Q: The target is a RelE/ParE family toxin from a type II toxin-antitoxin system. How does the starting minibinder sit on it?

Target: MRVFKTKWFTKAAKSHAIKDSELCQAIEAVTQGKADDLGGGVYKKRLNQNRDRAIILAKGGVNWFYTFLYAKQDMANIDDRELAGFRELAKHYANLADEKITALIKRKELVEICHDCKK

Starting binder: QNKDLMDEAMVITQLHKTYFMSYSRLDKSKKVPEEVLTSFMDEIKPLLSEEDYNYFAGLAQKLINAEEDNDDEVASFFDQVFELAKKLKQ

Folding the sequences together gives this model.
Amino acid sequence: MRVFKTKWFTKAAKSHAIKDSELCQAIEAVTQGKADDLGGGVYKKRLNQNRDRAIILAKGGVNWFYTFLYAKQDMANIDDRELAGFRELAKHYANLADEKITALIKRKELVEICHDCKK
Amino acid sequence: QNKDLMDEAMVITQLHKTYFMSYSRLDKSKKVPEEVLTSFMDEIKPLLSEEDYNYFAGLAQKLINAEEDNDDEVASFFDQVFELAKKLKQ
């Protein structure tokens, strides 16, 4: 299992002062079923230390991708059009070989985090 | 065409479409950030012919110059790039 932030999630997390340690705690909870399963490999989780923030994850095969971050005051939930988009993204991530993931990291489209989660 | 490069193009396109649609709803009083479209065009440029790039660069500039976003026009822009990448993968 590998865990990634997308380019735009990375920017949003920085703006909201959300640290990788909190994201790595969140992914452990998600793998234990402590998240809203939105279907199609898309999950919603509220952060533990920042419970006014929600994150959207895409599960791509065995790998997890942090894709979207929003404040609950700005948005109650993602809509059907957005959910369809995140499902397509999850599908594409699931089809990526490891060398393609390496290429996306090189392009700075992905940032790998939670290296200890492999344990 | 290199099939592996088109897989990257498809993911990059879907990511930017999804990001745009989700973040534009967070700030409906403003148009899509120019940074998103500019970043996308920079990333896709080496994957397209000069002719295809120039076509989409023109569409992207039109979206950047618009006073307000039209969600259907933005979605159509990304869908056209995605379908081209899918066709070139074949």

A: Binder helix 1 runs along a largely nonpolar target surface that includes Trp8, Phe86 and Leu89, with salt bridges near either end. Helix 2 meets target Lys7, Trp8 and Lys11, and helix 4 reaches target Arg81 and His92. Every structure and binding outcome here comes from prediction, not measurement.

Q: What does the binder mutation E8D do?

A: Glu8, in helix 1, rests against target Lys100 and forms a salt bridge with Arg107. Predicted affinity decreases sharply. Aspartate pairs with target Lys100 instead, and binder Val11 loses target Tyr93 and Leu96, suggesting that reach matters even when charge is kept.

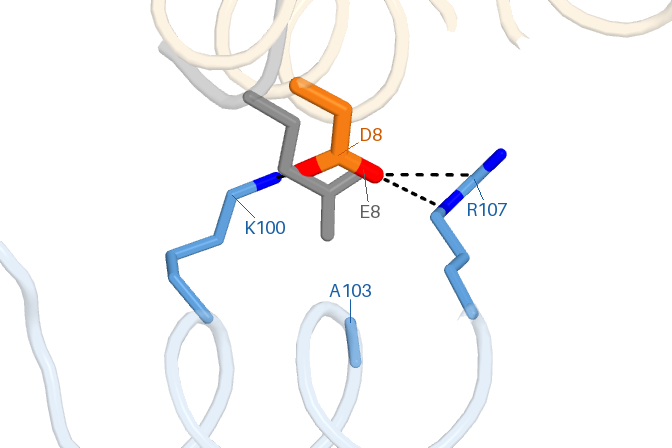
E8D, with the old side chain gray, the new one orange, and target Lys100, Ala103 and Arg107 blue. Here and below, any dashes link polar atoms that lie close in one sampled model; a bond that most other predictions lack is treated as absent in the text.

Q: And E8Q?

A: This keeps the length of Glu8 but removes the charge that pairs with target Arg107. The calculation disfavors it. Glutamine only grazes target Ala103 and Arg107, so charge probably matters too.

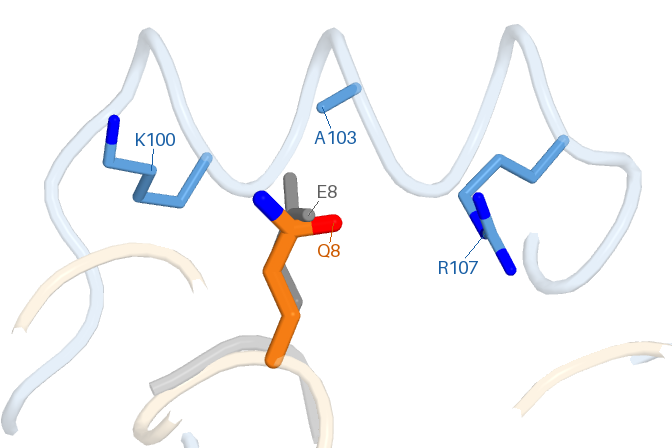
E8Q beside target Lys100, Ala103 and Arg107.

Q: What about Q14L+L15Q?

A: Midway along helix 1, Gln14 touches target Glu88, Leu89 and His92 and hydrogen-bonds to the Gly85 backbone. Leu15 touches target Thr6, Trp8 and Leu89. The modelled interaction gets much stronger, and this becomes the parent sequence. Leu14 keeps the packing, while Gln15 hydrogen-bonds to target Tyr93 and Glu109. Satisfying those polar groups may help, though neither mutation is tested alone.

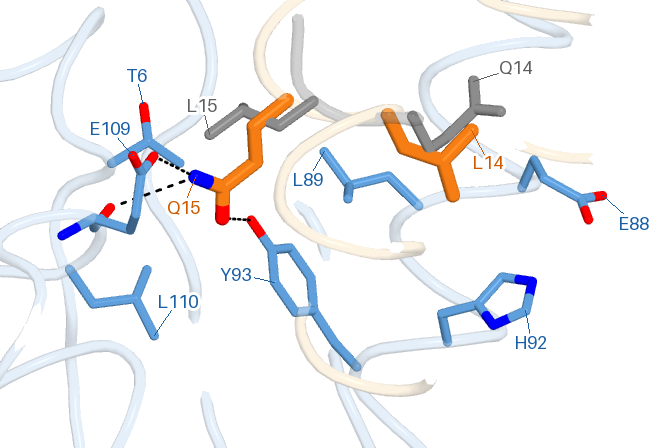
Q14L+L15Q among target Thr6, Glu88, Leu89, His92, Tyr93 and Glu109.

Q: How does H16Y+T18V fare?

A: In helix 1, His16 lies against target Trp8, and Thr18 against target Gly85 and Phe86. Predicted affinity is about unchanged, so the parent sequence stays. Valine keeps threonine's contacts. Tyrosine hydrogen-bonds to target Lys7 and Glu109, but other binder residues lose bonds to them, perhaps cancelling the gain.

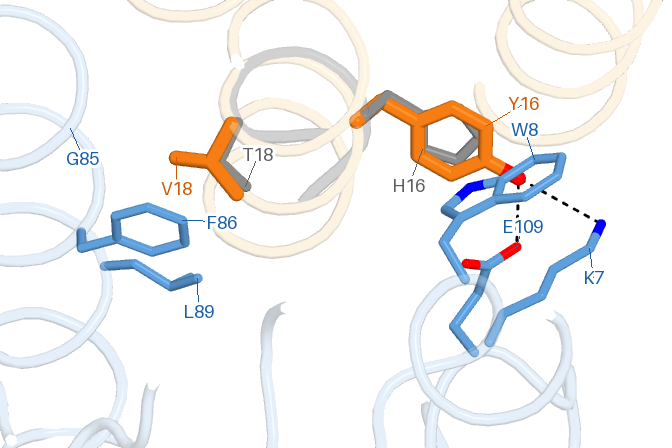
H16Y+T18V with target Lys7, Trp8, Gly85, Phe86 and Glu109.

Q: And H16M+T18Y at the same positions?

A: The contacts at stake are again target Trp8, Gly85 and Phe86. The predicted effect is negative. Those contacts persist and Tyr18 hydrogen-bonds to target Glu88, but binder Leu14 loses target Leu89. The larger ring may displace the helix, although methionine could share the blame.

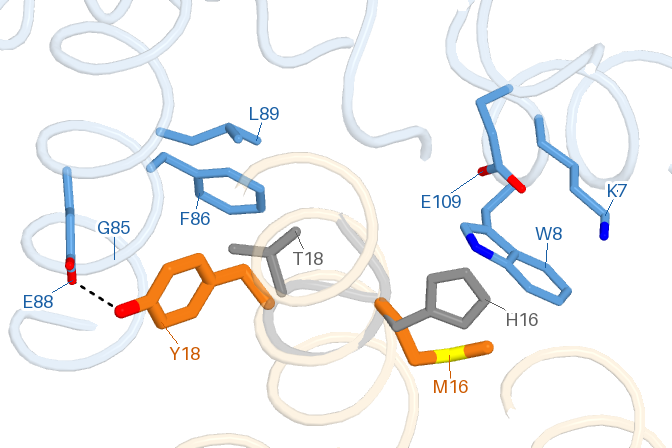
H16M+T18Y near target Trp8, Gly85, Phe86, Glu88 and Leu89.

Q: What happens with D4M+L14V?

A: Asp4, early in helix 1, makes a backbone hydrogen bond to target Lys100, and Leu14 touches target Glu88, Leu89 and His92. The pair is predicted to diminish binding greatly. Met4 makes little contact, Val14 misses target Glu88, and binder Gln15 loses its bond to the target Glu109 backbone. Either mutation could loosen the helix.

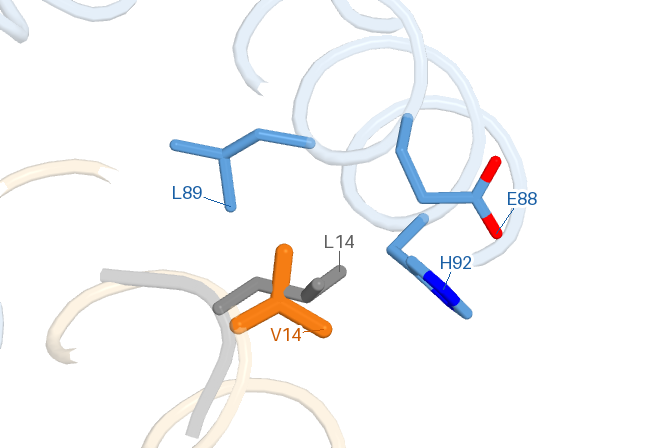
L14V facing target Glu88, Leu89 and His92.

Q: What does Y23F+S39N change?

A: Tyr23 in helix 1 touches target Phe68 and hydrogen-bonds to the Leu69 backbone. Ser39 in helix 2 bonds to target Lys7 and touches Trp8. The calculation shows no clear preference. Both hydrogen bonds disappear while Asn39 stays against target Trp8, so they seem dispensable here.

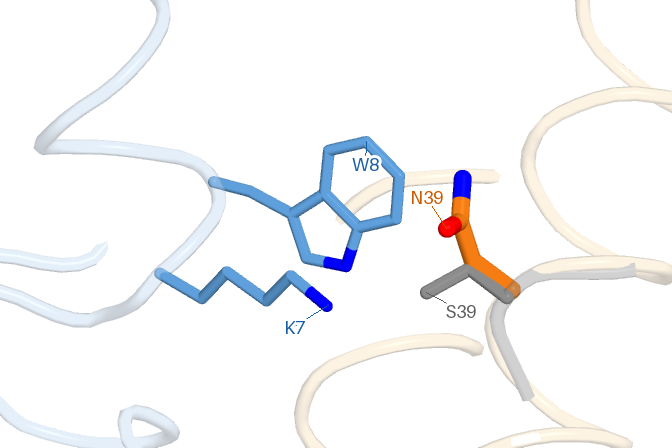
S39N beside target Lys7 and Trp8.

Q: How about L26I+V36M?

A: Leu26, late in helix 1, contacts target Phe68, Tyr70, Asp74 and Met75. Val36 in helix 2 just brushes target Trp8. Predicted binding holds level, and neither mutation is kept. Ile26 loses target Tyr70 while Met36 settles against target Trp8, possibly an even trade.

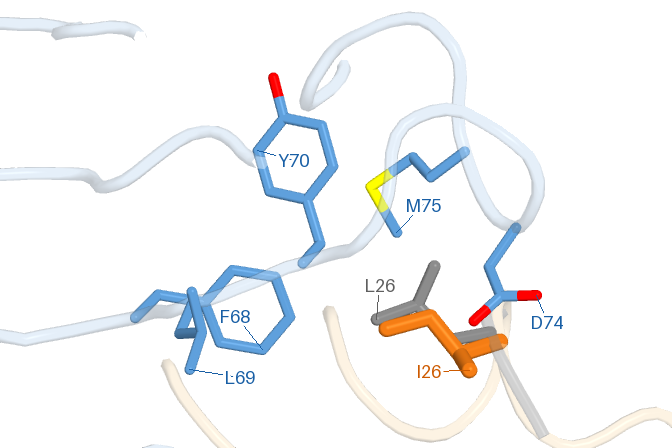
L26I among target Phe68, Tyr70, Asp74 and Met75.

Q: And E8I+F82P?

A: Glu8 now forms salt bridges with target Lys100 and Arg107, and Phe82 in helix 4 leans on target His92. This step is strongly disfavored by the calculation. Ile8 touches target Lys100 and Leu104 without charge pairing, and Pro82 has no lasting contact. Proline may also distort its helix, but the effects cannot be separated.

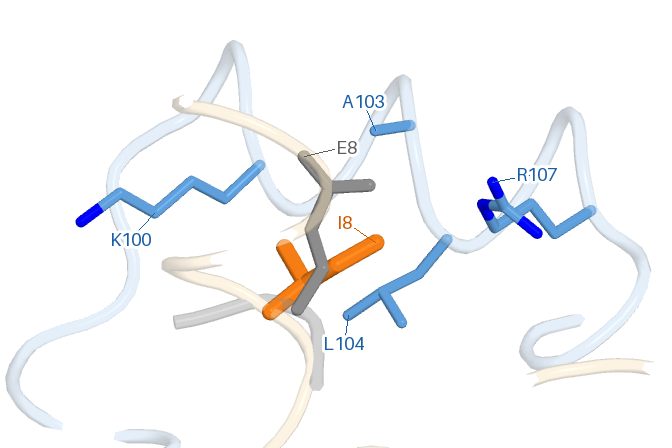
E8I with target Lys100, Ala103, Leu104 and Arg107.

Q: What does E8Y do?

A: It replaces the same partner of target Lys100 and Arg107. The modelled interaction gets weaker. Tyrosine lies along target Ala103, Leu104 and Arg107 and hydrogen-bonds to that arginine, which apparently cannot make up for the salt bridges.

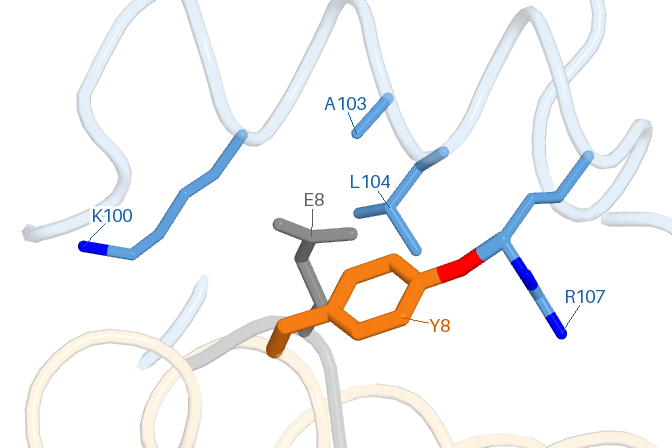
E8Y against target Lys100, Ala103, Leu104 and Arg107.

Q: What about E43S?

A: Glu43 in helix 2 pairs with target Lys7 but also sits against the negatively charged Glu109. The mutation is predicted to boost binding and joins the parent sequence. Serine hydrogen-bonds to both target residues, probably relieving repulsion while preserving a polar link.

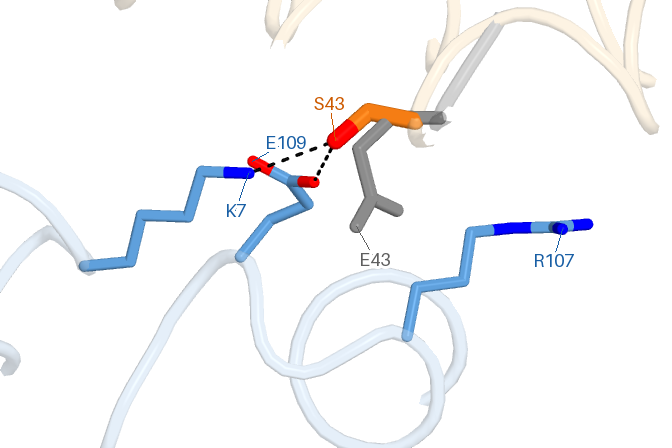
E43S near target Lys7, Arg107 and Glu109.

Q: How does L5F+T18A compare?

A: Leu5 in helix 1 skims target Lys100 and Arg107, while Thr18 covers target Gly85 and Phe86. The predicted effect is neutral, so neither is adopted. Phe5 remains peripheral and Ala18 retains target Phe86, suggesting that a small side chain suffices there. Binder Glu8 loses its bridge to target Arg107 without evident cost.

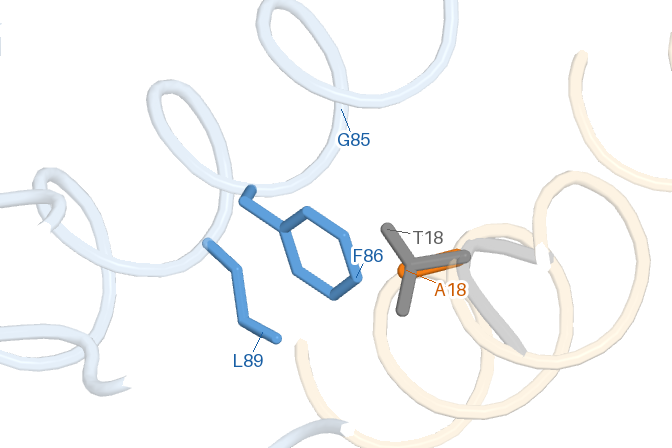
T18A beside target Gly85, Phe86 and Leu89.

Q: And H16W?

A: His16 here both touches and hydrogen-bonds to target Trp8. Predicted affinity decreases. Tryptophan keeps the packing and bonds to target Glu109, but binder Ser39 and Ser43 lose their bonds to target Lys7. Its bulk may disturb this polar cluster.

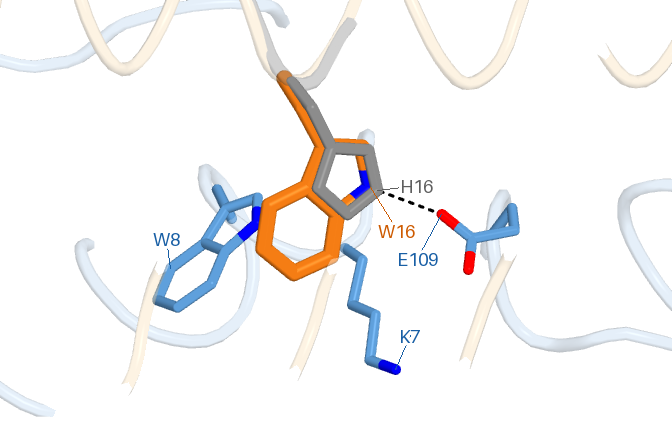
H16W with target Lys7, Trp8 and Glu109.

Q: What comes of Y19D+L47E?

A: Tyr19 in helix 1 rests on target Trp8, and Leu47 in helix 2 on target Arg107. The modelled interaction gets far weaker. Glu47 gains a salt bridge to that arginine, but Asp19 puts a charge against target Trp8, and binder His16 loses its packing there. The cost of shielding aspartate from water is a plausible cause, though it is not isolated.

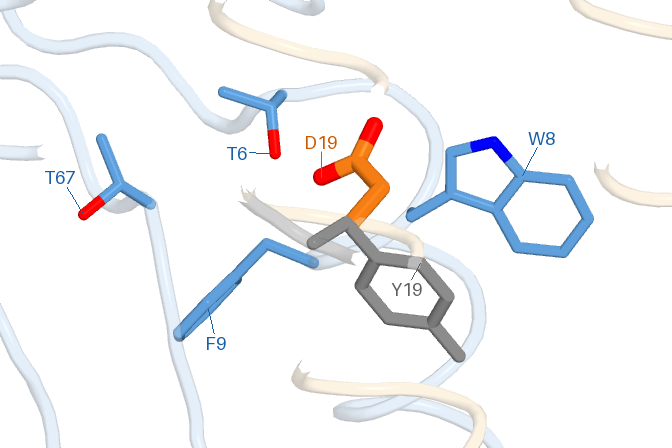
Y19D near target Thr6, Trp8, Phe9 and Thr67.

Q: What about L47M?

A: Leu47 contacts only target Arg107. Predicted affinity hardly moves, and leucine stays. Methionine makes the same contact, so either aliphatic chain seems adequate.

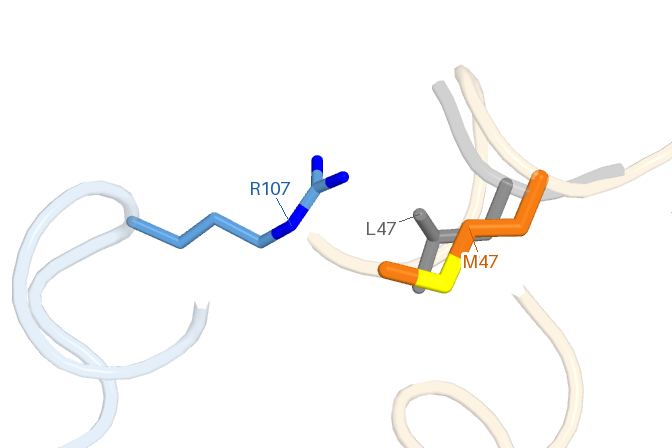
L47M beside target Arg107.

Q: And H16Y+L47F?

A: His16 meets target Trp8, and Leu47 target Arg107. The calculation disfavors the pair. Both packing contacts survive and Tyr16 bonds to target Glu109, but the hydrogen bond to target Trp8 goes, as does the one from binder Ser43 to target Lys7. Since tyrosine also appears in a neutral step, the cause could be Phe47 or the changed surroundings.

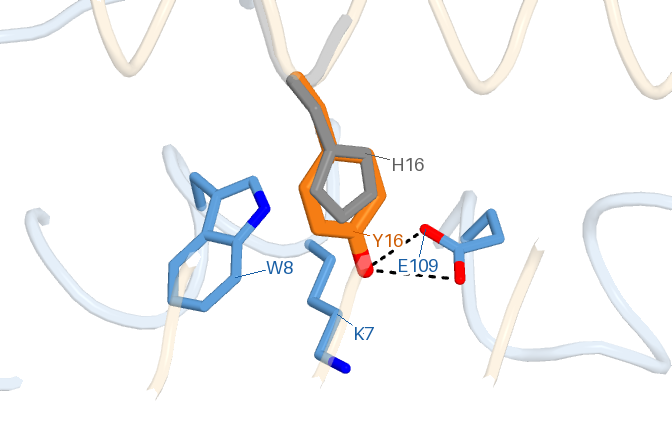
H16Y among target Lys7, Trp8 and Glu109.

Q: What does L26I do by itself?

A: In this parent sequence, Leu26 touches target Phe68, Asp74 and Met75. Predicted affinity increases, and the mutation is carried forward. Isoleucine has the same partners, so its own contacts do not explain the gain. Binder Met10 and Tyr23 pick up target His92 and Phe68 respectively, perhaps through a subtle reseating. The earlier neutral step differs in having Met36 and Glu43 in the binder.

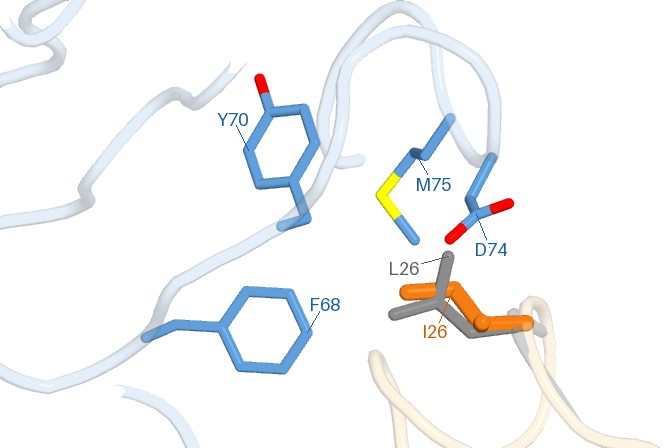
L26I with target Phe68, Tyr70, Asp74 and Met75.

Q: How does Q15W+M21W fare?

A: Gln15 hydrogen-bonds to target Tyr93 and the Glu109 backbone, while Met21, further along helix 1, scarcely reaches target Arg81 and Glu82. The predicted effect is strongly negative. Trp15 touches target Thr6, Trp8 and Leu89 without those bonds, and Trp21 lies on target Arg81. Lost polar pairing or added bulk could be responsible.

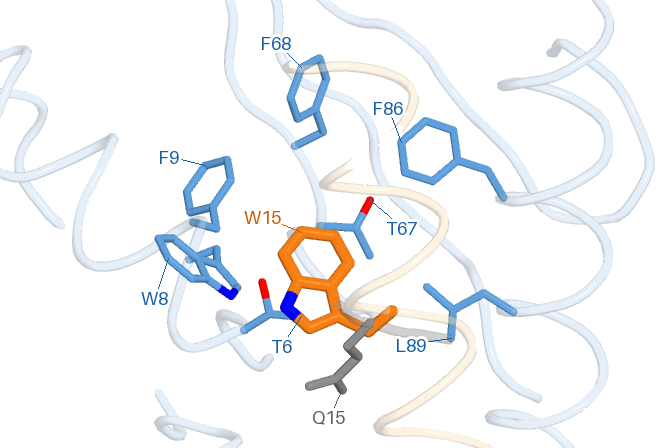
Q15W among target Thr6, Trp8, Phe68, Phe86 and Leu89.

Q: What about R25H+D72M?

A: Arg25 in helix 1 forms salt bridges with target Asp79 and Glu82, bonds to the Asn77 backbone and touches Met75. Asp72 in helix 4 pairs with target Arg81. This step is predicted to diminish binding. His25 keeps target Met75 and hydrogen-bonds to Glu82, while Met72 makes only glancing contact. The missing salt bridges are the likely reason.

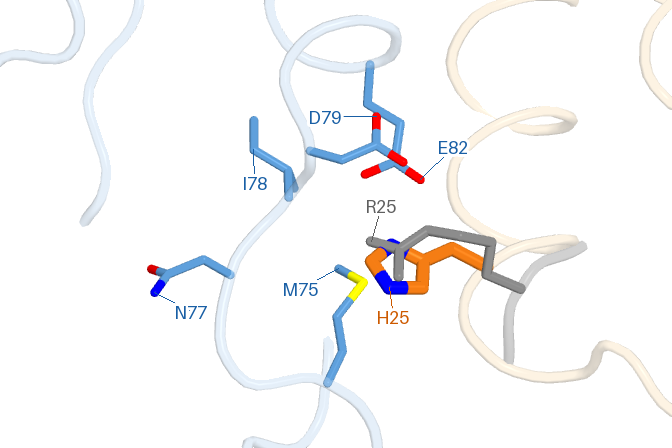
R25H near target Met75, Asn77, Asp79 and Glu82.

Q: Which design ranks highest overall?

A: The one carrying Q14L+L15Q+L26I+E43S. Its interface is confidently modelled, and its predicted binding is far stronger than that of the start.

Final binder: QNKDLMDEAMVITLQHKTYFMSYSRIDKSKKVPEEVLTSFMDSIKPLLSEEDYNYFAGLAQKLINAEEDNDDEVASFFDQVFELAKKLKQ

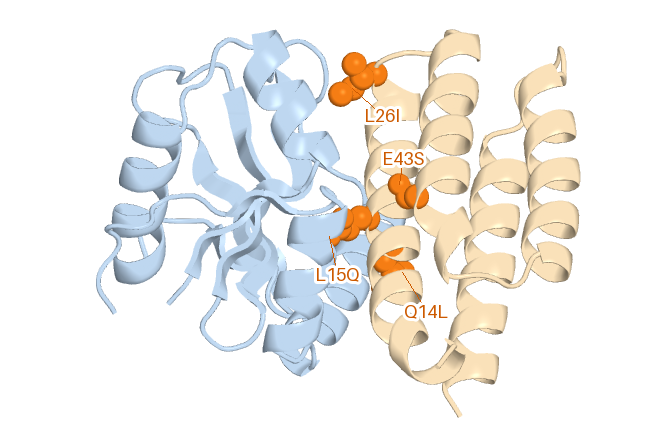
The final complex, with the target pale blue, the binder pale orange and the side chains from Q14L+L15Q+L26I+E43S as orange spheres.

Q: So what does this target want from a binder?

A: The predictions favor an interface carried by helix 1. Binder position 8 prefers glutamate, with the charge and reach for target Lys100 and Arg107. Leu14 and Gln15 are favored together, one packing near target Leu89 and the other hydrogen-bonding to target Tyr93 and Glu109. Ile26 suits the patch around target Phe68 and Met75, and a small, neutral Ser43 in helix 2 suits target Lys7 and Glu109.

With less certainty, because most evidence comes from paired mutations, the predictions also favor a small binder residue at 18, an aromatic at 19, an aliphatic chain at 47, and the salt bridges of Arg25 and Asp72. They argue against an acid beside target Glu109 and tryptophan at binder position 16, and more tentatively against a charge at 19, a bulky ring at 15 and proline in helix 4.